# Shaping a nanobody against a nucleotidyl transferase domain

The surface covered by this nanobody consisted of a helix, a neighbouring strand and part of a second helix. It belonged to a polymerase nucleotidyl transferase domain-containing protein from Alphaproteobacteria.

Target sequence: MEKDAVIAKLREHEGELRAAGVQALSLFGSVARGDANEQSDVDVVVQLDDDVMGRGFDYFGSLAALKEKLEFILGKPVDIVSEPIHKPRLAKEIAKDRTLAF

Starting nanobody: EVQLVESGGGLVQPGGSLRLSCAASGFTFSDYLMAWYRQAPGKGRELVAGINEDGRTEYADSVKGRFTISRDNAKNTLYLQMNSLRPEDTAVYYCAAFTFEGEYTGILKDYWGQGTLVTVSS

Co-folded model of the target and the binder:
Amino acid sequence: MEKDAVIAKLREHEGELRAAGVQALSLFGSVARGDANEQSDVDVVVQLDDDVMGRGFDYFGSLAALKEKLEFILGKPVDIVSEPIHKPRLAKEIAKDRTLAF
Amino acid sequence: EVQLVESGGGLVQPGGSLRLSCAASGFTFSDYLMAWYRQAPGKGRELVAGINEDGRTEYADSVKGRFTISRDNAKNTLYLQMNSLRPEDTAVYYCAAFTFEGEYTGILKDYWGQGTLVTVSS
């Protein structure tokens, strides 16, 4: 799935995603670079609303549910990273090609 | 290949007990946060209990004092002892494993079992 098609699908579902706790969503990785194939995962980085996501194990469950929702919307496997990104190597990798969807 | 296989579900009367087990393979069990979630018909999936790598536990308010989560790292098995069962505990119970690549700010790795049905009915 091409970058512009992924962004269009994500924007189509923006209201649902914001209700699920997403304040902002960006692509990174192969889709953002334009070199994805049919077997590529869609890599996303999200800024989340703590009030919606919860704490402790509620947070993990909410994040997993968000991942599943994104997989349903896009029809492809999704890797999810939440901000803030504290690992320098991961932050640098994401910064190279992140593209805002909303 | 990561696998989480739940067992121990069934039909039980109100006030009864069940013990759920989750056999895990394909990952370093002791490094993962483990939890039980449940989903009743027509409802969202909710946390029941969690246990971290160090053995610290968390429970939903609705099950505190009745349910006990535990893990046996030598057997790669997660357990849920359910006592004083109520009709509202009726749900499919899922075993879940979580980790982040580099903890909180890494990529979420989550694994889920297929679920085991618990029915509490007179």

Every structure and binding effect described here was computed rather than measured. Residues are numbered sequentially along each chain, not by an antibody scheme. Each mutant was built on the incumbent, the best nanobody up to that point, and compared with it.

## CDR2 and CDR3 at the target surface

E58→G/T105→L was predicted to bind more weakly than the starting design. In CDR2, E58 had rested against target F57 and hydrogen-bonded to its backbone, whereas glycine hardly reached it. In CDR3, L105 made closer contact with target K87 than threonine had. The loss at position 58 may have outweighed that gain, but the two effects were not separated.

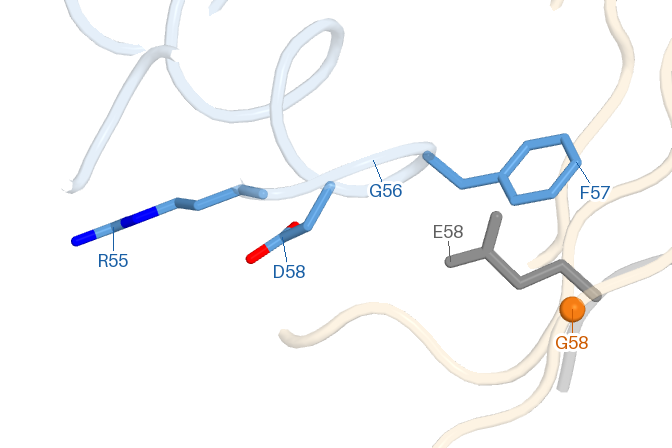
E58→G near target G56, F57 and D58, with the old side chain gray, the new one orange and target residues blue. Here and below, any dashes link polar atoms that lie close in one sampled model; the text goes by what most predictions agree on, which may be fewer bonds.

T105→I left the modelled complex about as stable as before, and was not kept. Threonine had only grazed target K87 and L90, and isoleucine only grazed target H86, suggesting that neither side chain contributed much.

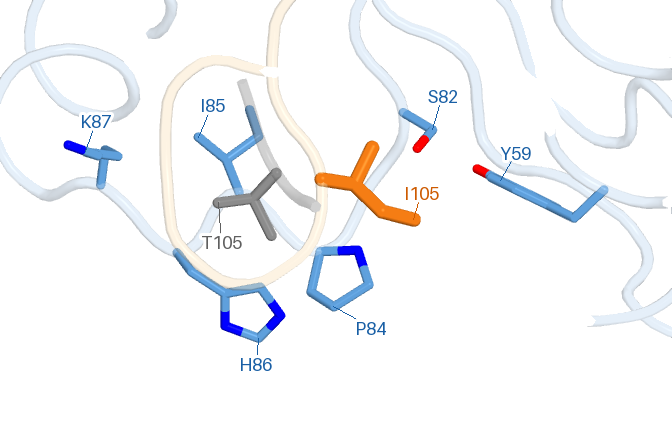
T105→I beside target I85, H86 and K87.

In the model, G50→V/E58→L appeared to leave the nanobody worse at binding. Both new CDR2 side chains lay against target F57, but leucine could not supply the glutamate's hydrogen bond. Binder L33, A35 and Y37 also lost contacts with that target residue, so the added hydrophobic bulk may have disturbed the fit around it.

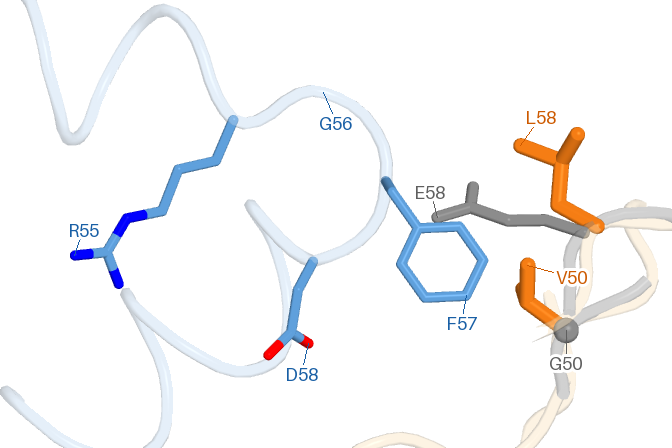
G50→V and E58→L around target F57 and D58.

Next to the incumbent, the G50→V/D110→W mutant was predicted to bind far worse. It could not be placed reliably on the target, leaving its contacts unknown. In CDR3, D110 had formed a salt bridge with target K67, which tryptophan cannot do. That loss was a plausible cause, although valine may have shared the blame.

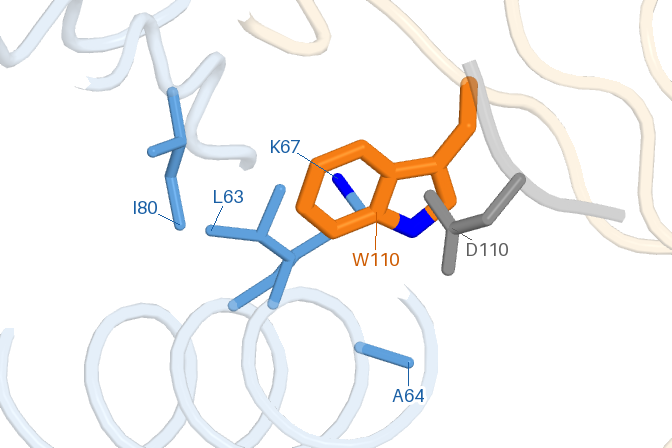
D110→W with target L63, A64, K67 and I80.

Carrying G50→Y/F98→V, the nanobody was expected to be a far weaker binder than the incumbent. Again, no dependable arrangement of the complex emerged. Tyrosine may have crowded target F57, while valine removed a CDR3 ring that had leaned on target F60.

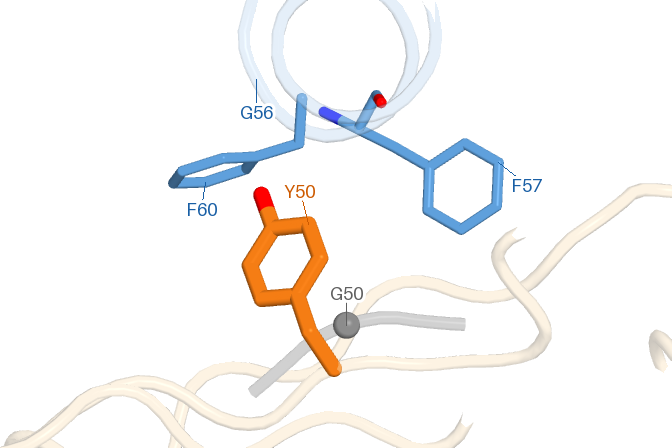
G50→Y with target G56, F57 and F60.

## CDR1 and the start of the target helix

A35→Y gave weaker predicted binding than the incumbent, still the starting design. The small CDR1 alanine had sat against target F57. Tyrosine instead hydrogen-bonded to that residue's backbone, while binder Y37 lost its own bond there and binder L33 lost its packing on the same residue. The large ring probably fitted poorly despite its new bond.

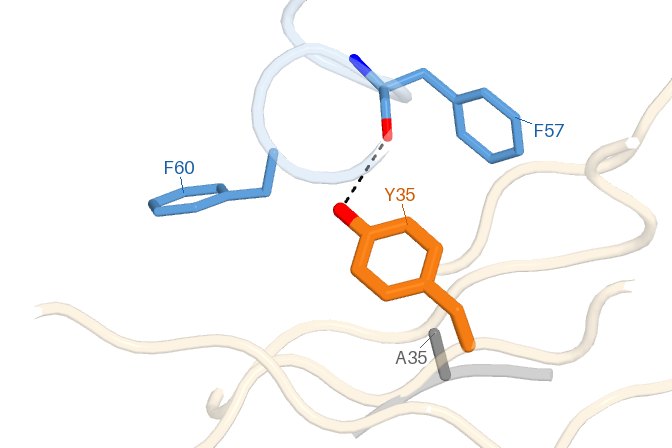
A35→Y beside target F57 and F60.

## CDR3 between helix and strand

L108→F stabilized the modelled complex, and this mutant became the incumbent. Leucine had contacted target L63, A64 and I80. Phenylalanine kept the first two contacts, preserved the backbone hydrogen bond with target I80 and also reached target F60. The broader ring seemed to cover this hydrophobic patch more fully. Binder N52 gained contact with target F57 as binder A35 and Y37 lost theirs, so those latter contacts were apparently dispensable.

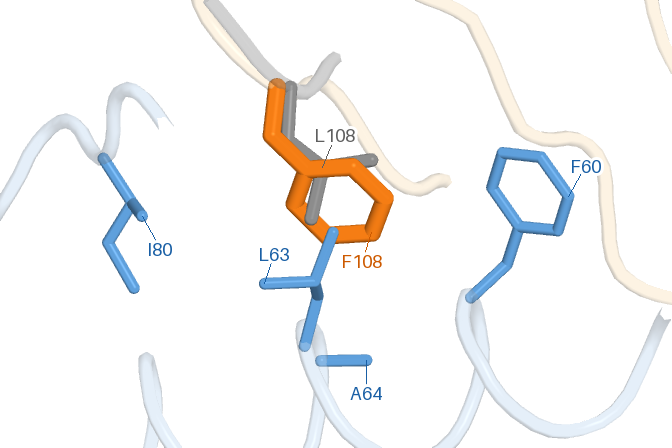
L108→F among target F60, L63, A64 and I80.

In the model, R56→I/T105→G appeared to make the nanobody better at binding, and both substitutions were carried forward. Before and after, CDR2 position 56 only skimmed target F57, and CDR3 position 105 only skimmed target K87. The contacts did not explain the gain, and neither substitution could be credited alone.

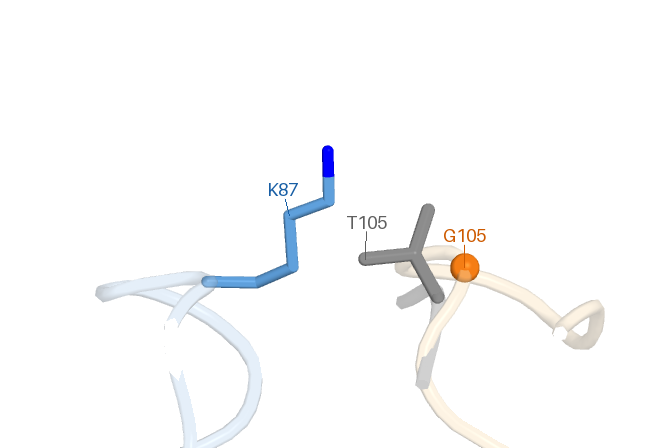
T105→G near target K87.

Compared with the new incumbent, G105→S/F108→Y was predicted to bind worse. Serine, like glycine, scarcely met target K87. Tyrosine added hydrogen bonds to the backbone of target F60 and A64, along with packing against target K67 and I80. Burying a hydroxyl costs its interactions with water, and the new contacts may not have repaid that cost, though serine could also have contributed.

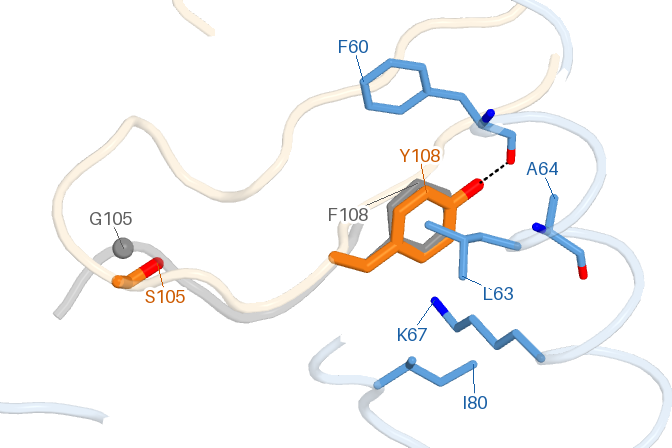
G105→S and F108→Y with target F60, L63, A64, K67 and I80.

With G106→Y, the nanobody was expected to be a much weaker binder than the incumbent. This CDR3 glycine had lain lightly against target I80, V81 and L90, whereas tyrosine pressed on target I85 and L90. Glycine permits close approaches and unusual backbone angles, and the loop may have needed either more than it needed extra packing.

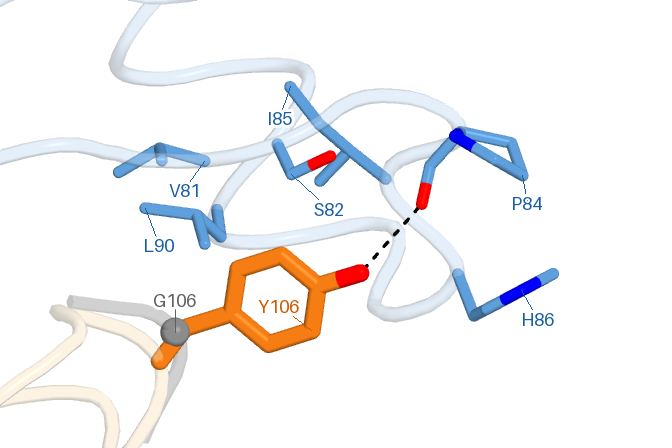
G106→Y near target V81, I85 and L90.

## The second helix and the CDR2 surface

G50→A/Y104→L came out stronger than the incumbent in predicted binding, and replaced it. Alanine brought a methyl group against target F57, which glycine had hardly reached. Binder L47 lost contact with that residue, and binder E58 gained contact with target G56. In CDR3, leucine met the same second-helix residues as tyrosine, target R89, L90 and E93. This pair alone could not show which substitution helped.

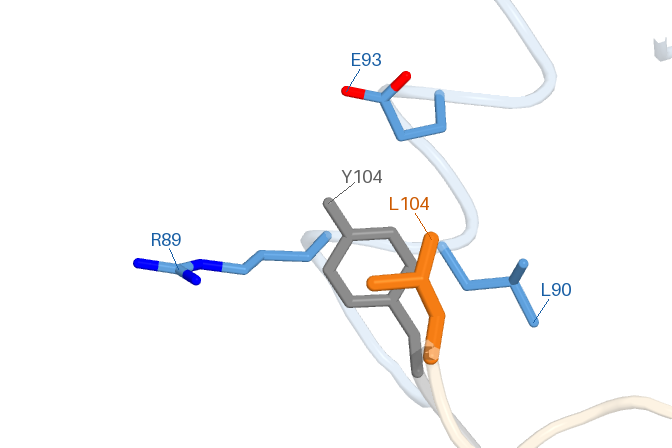
Y104→L against target R89, L90 and E93.

A50→G destabilized the computed complex, so alanine stayed. This reversal removed the methyl contact with target F57, returned binder L47 to that residue and took binder E58 away from target G56. It isolated a benefit from alanine, which probably filled a small space where the larger side chains tried earlier may not have fitted.

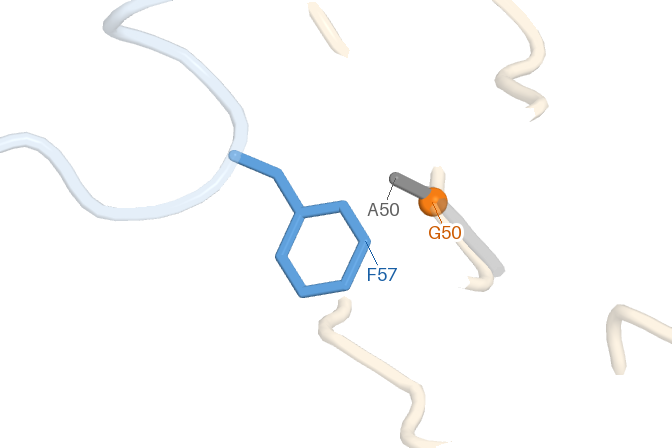
A50→G beside target F57.

## Along the face of the main helix

In the model, N52→I/F108→L seemed to leave the nanobody a poorer binder. CDR2 position 52 contacted target F57 with either side chain, while the return to leucine at 108 gave up target F60. Framework W112 also lost contact with target A64. The result agreed with the earlier preference for phenylalanine, but left the effect of isoleucine unresolved.

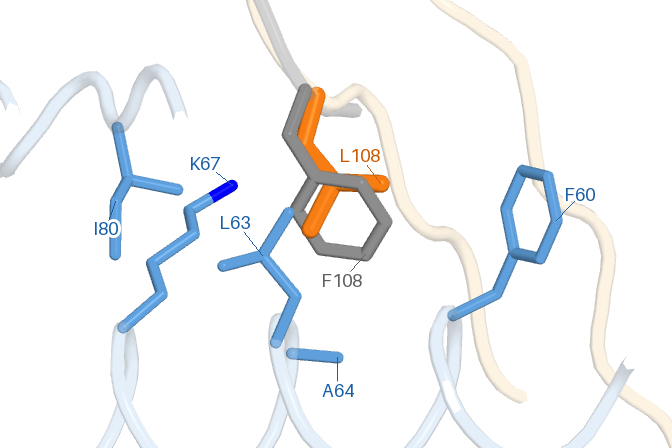
F108→L among target F60, L63, A64 and I80.

Set against the incumbent, the F100→Y/F108→Y mutant was predicted to bind far worse, and it had no trustworthy placement on the target. Both CDR3 phenylalanines had rested on target F60 and L63. Adding hydroxyls to this nonpolar cluster was a likely penalty, although there were no new contacts to check that against.

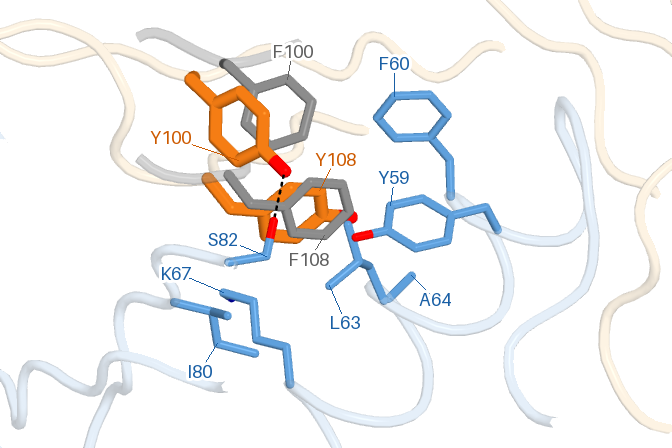
F100→Y and F108→Y with target Y59, F60, L63 and A64.

Carrying L33→F/D110→E, the nanobody was expected to bind far more weakly than the incumbent. CDR1 position 33 still contacted target F57 and F60. Glutamate, like aspartate, paired with target K67 while lying near the like charge of target E68. Elsewhere, framework Y37 lost a hydrogen bond to target D58, and framework W112 parted from target A64. The larger side chains may have kept their own partners at their neighbours' expense.

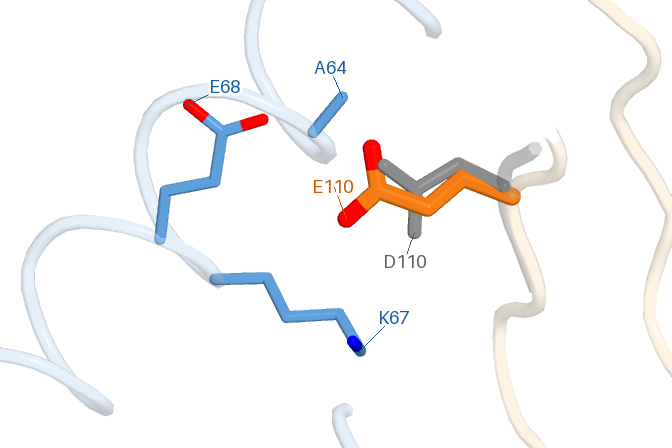
D110→E near target A64, K67 and E68.

L33→F alone gave weaker predicted binding than the incumbent. The ring met target F57 and F60 just as leucine had, but binder E58 lost contact with target G56, possibly reflecting a shift to accommodate the bulk. The drop was smaller than for the preceding pair, implying that D110→E had added a cost there.

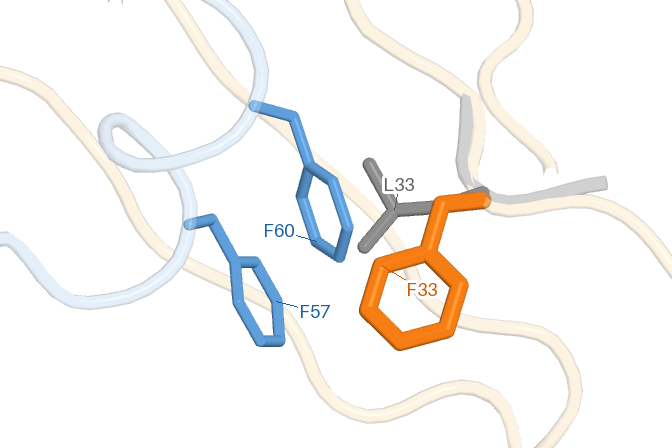
L33→F beside target F57 and F60.

A50→G/F108→L made the modelled complex less stable. Glycine gave up close contact with target F57 and leucine gave up target F60, and the return of binder L47 to target F57 apparently did not compensate. Both losses matched the single-substitution comparisons at these positions.

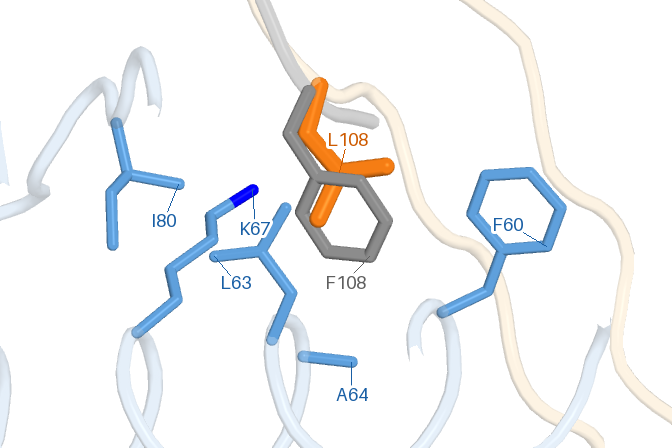
F108→L with target F60, L63, A64, K67 and I80.

In the model, A50→G/E101→G appeared to leave the nanobody better at binding, and the mutant became the incumbent. Position 50 again drew back from target F57 as binder L47 regained it. CDR3 position 101 had no lasting target contact as either residue. Because A50→G alone had been unfavorable, the gain pointed to E101→G. The contacts offered no reason, though altered loop shape or charge was possible.

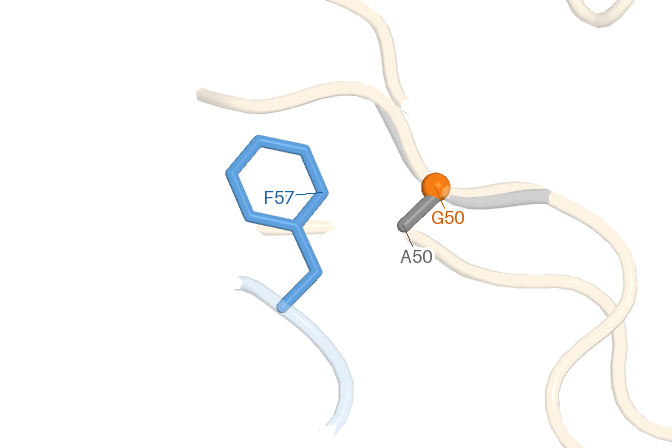
A50→G next to target F57.

## The interface as a whole

That last incumbent was the best design overall, with far better predicted binding than the start and a confidently modelled interface. It carried R56→I/E101→G/Y104→L/T105→G/L108→F, with position 50 back at its original glycine.

Final nanobody: EVQLVESGGGLVQPGGSLRLSCAASGFTFSDYLMAWYRQAPGKGRELVAGINEDGITEYADSVKGRFTISRDNAKNTLYLQMNSLRPEDTAVYYCAAFTFGGELGGIFKDYWGQGTLVTVSS

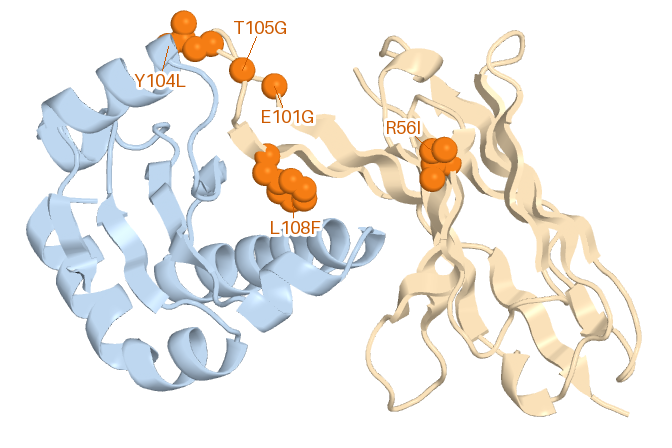
The final complex, with the target pale blue, the binder pale orange and side chains that differ from the start shown as orange spheres.

Above all, the predictions favored close hydrophobic packing on the main helix. Binder F98, F100 and F108 gathered around target F60, and position 108 did better as phenylalanine than as leucine while keeping its backbone bond to target I80. Binder L33, L47, N52 and E58 surrounded target F57, with E58 also hydrogen-bonding to its backbone. Binder L104 covered the second helix.

Polar contacts bordered this core. Binder Y37 hydrogen-bonded to target D58 and G61, while binder R45, K109 and D110 formed salt bridges with target E68, D79 and K67, respectively. The predictions also favored small binder residues in several places: alanine at 35, and glycine at 101 and 106. At 50, alanine beat glycine in a direct comparison, but was never combined with G101.

The predictions argued against aromatic bulk at binder positions 33, 35 and 106. Less certainly, because the evidence came from paired substitutions, they also disfavored anything larger than alanine at 50, hydroxyls on the rings at 100 and 108, and replacement of binder E58, F98 or D110.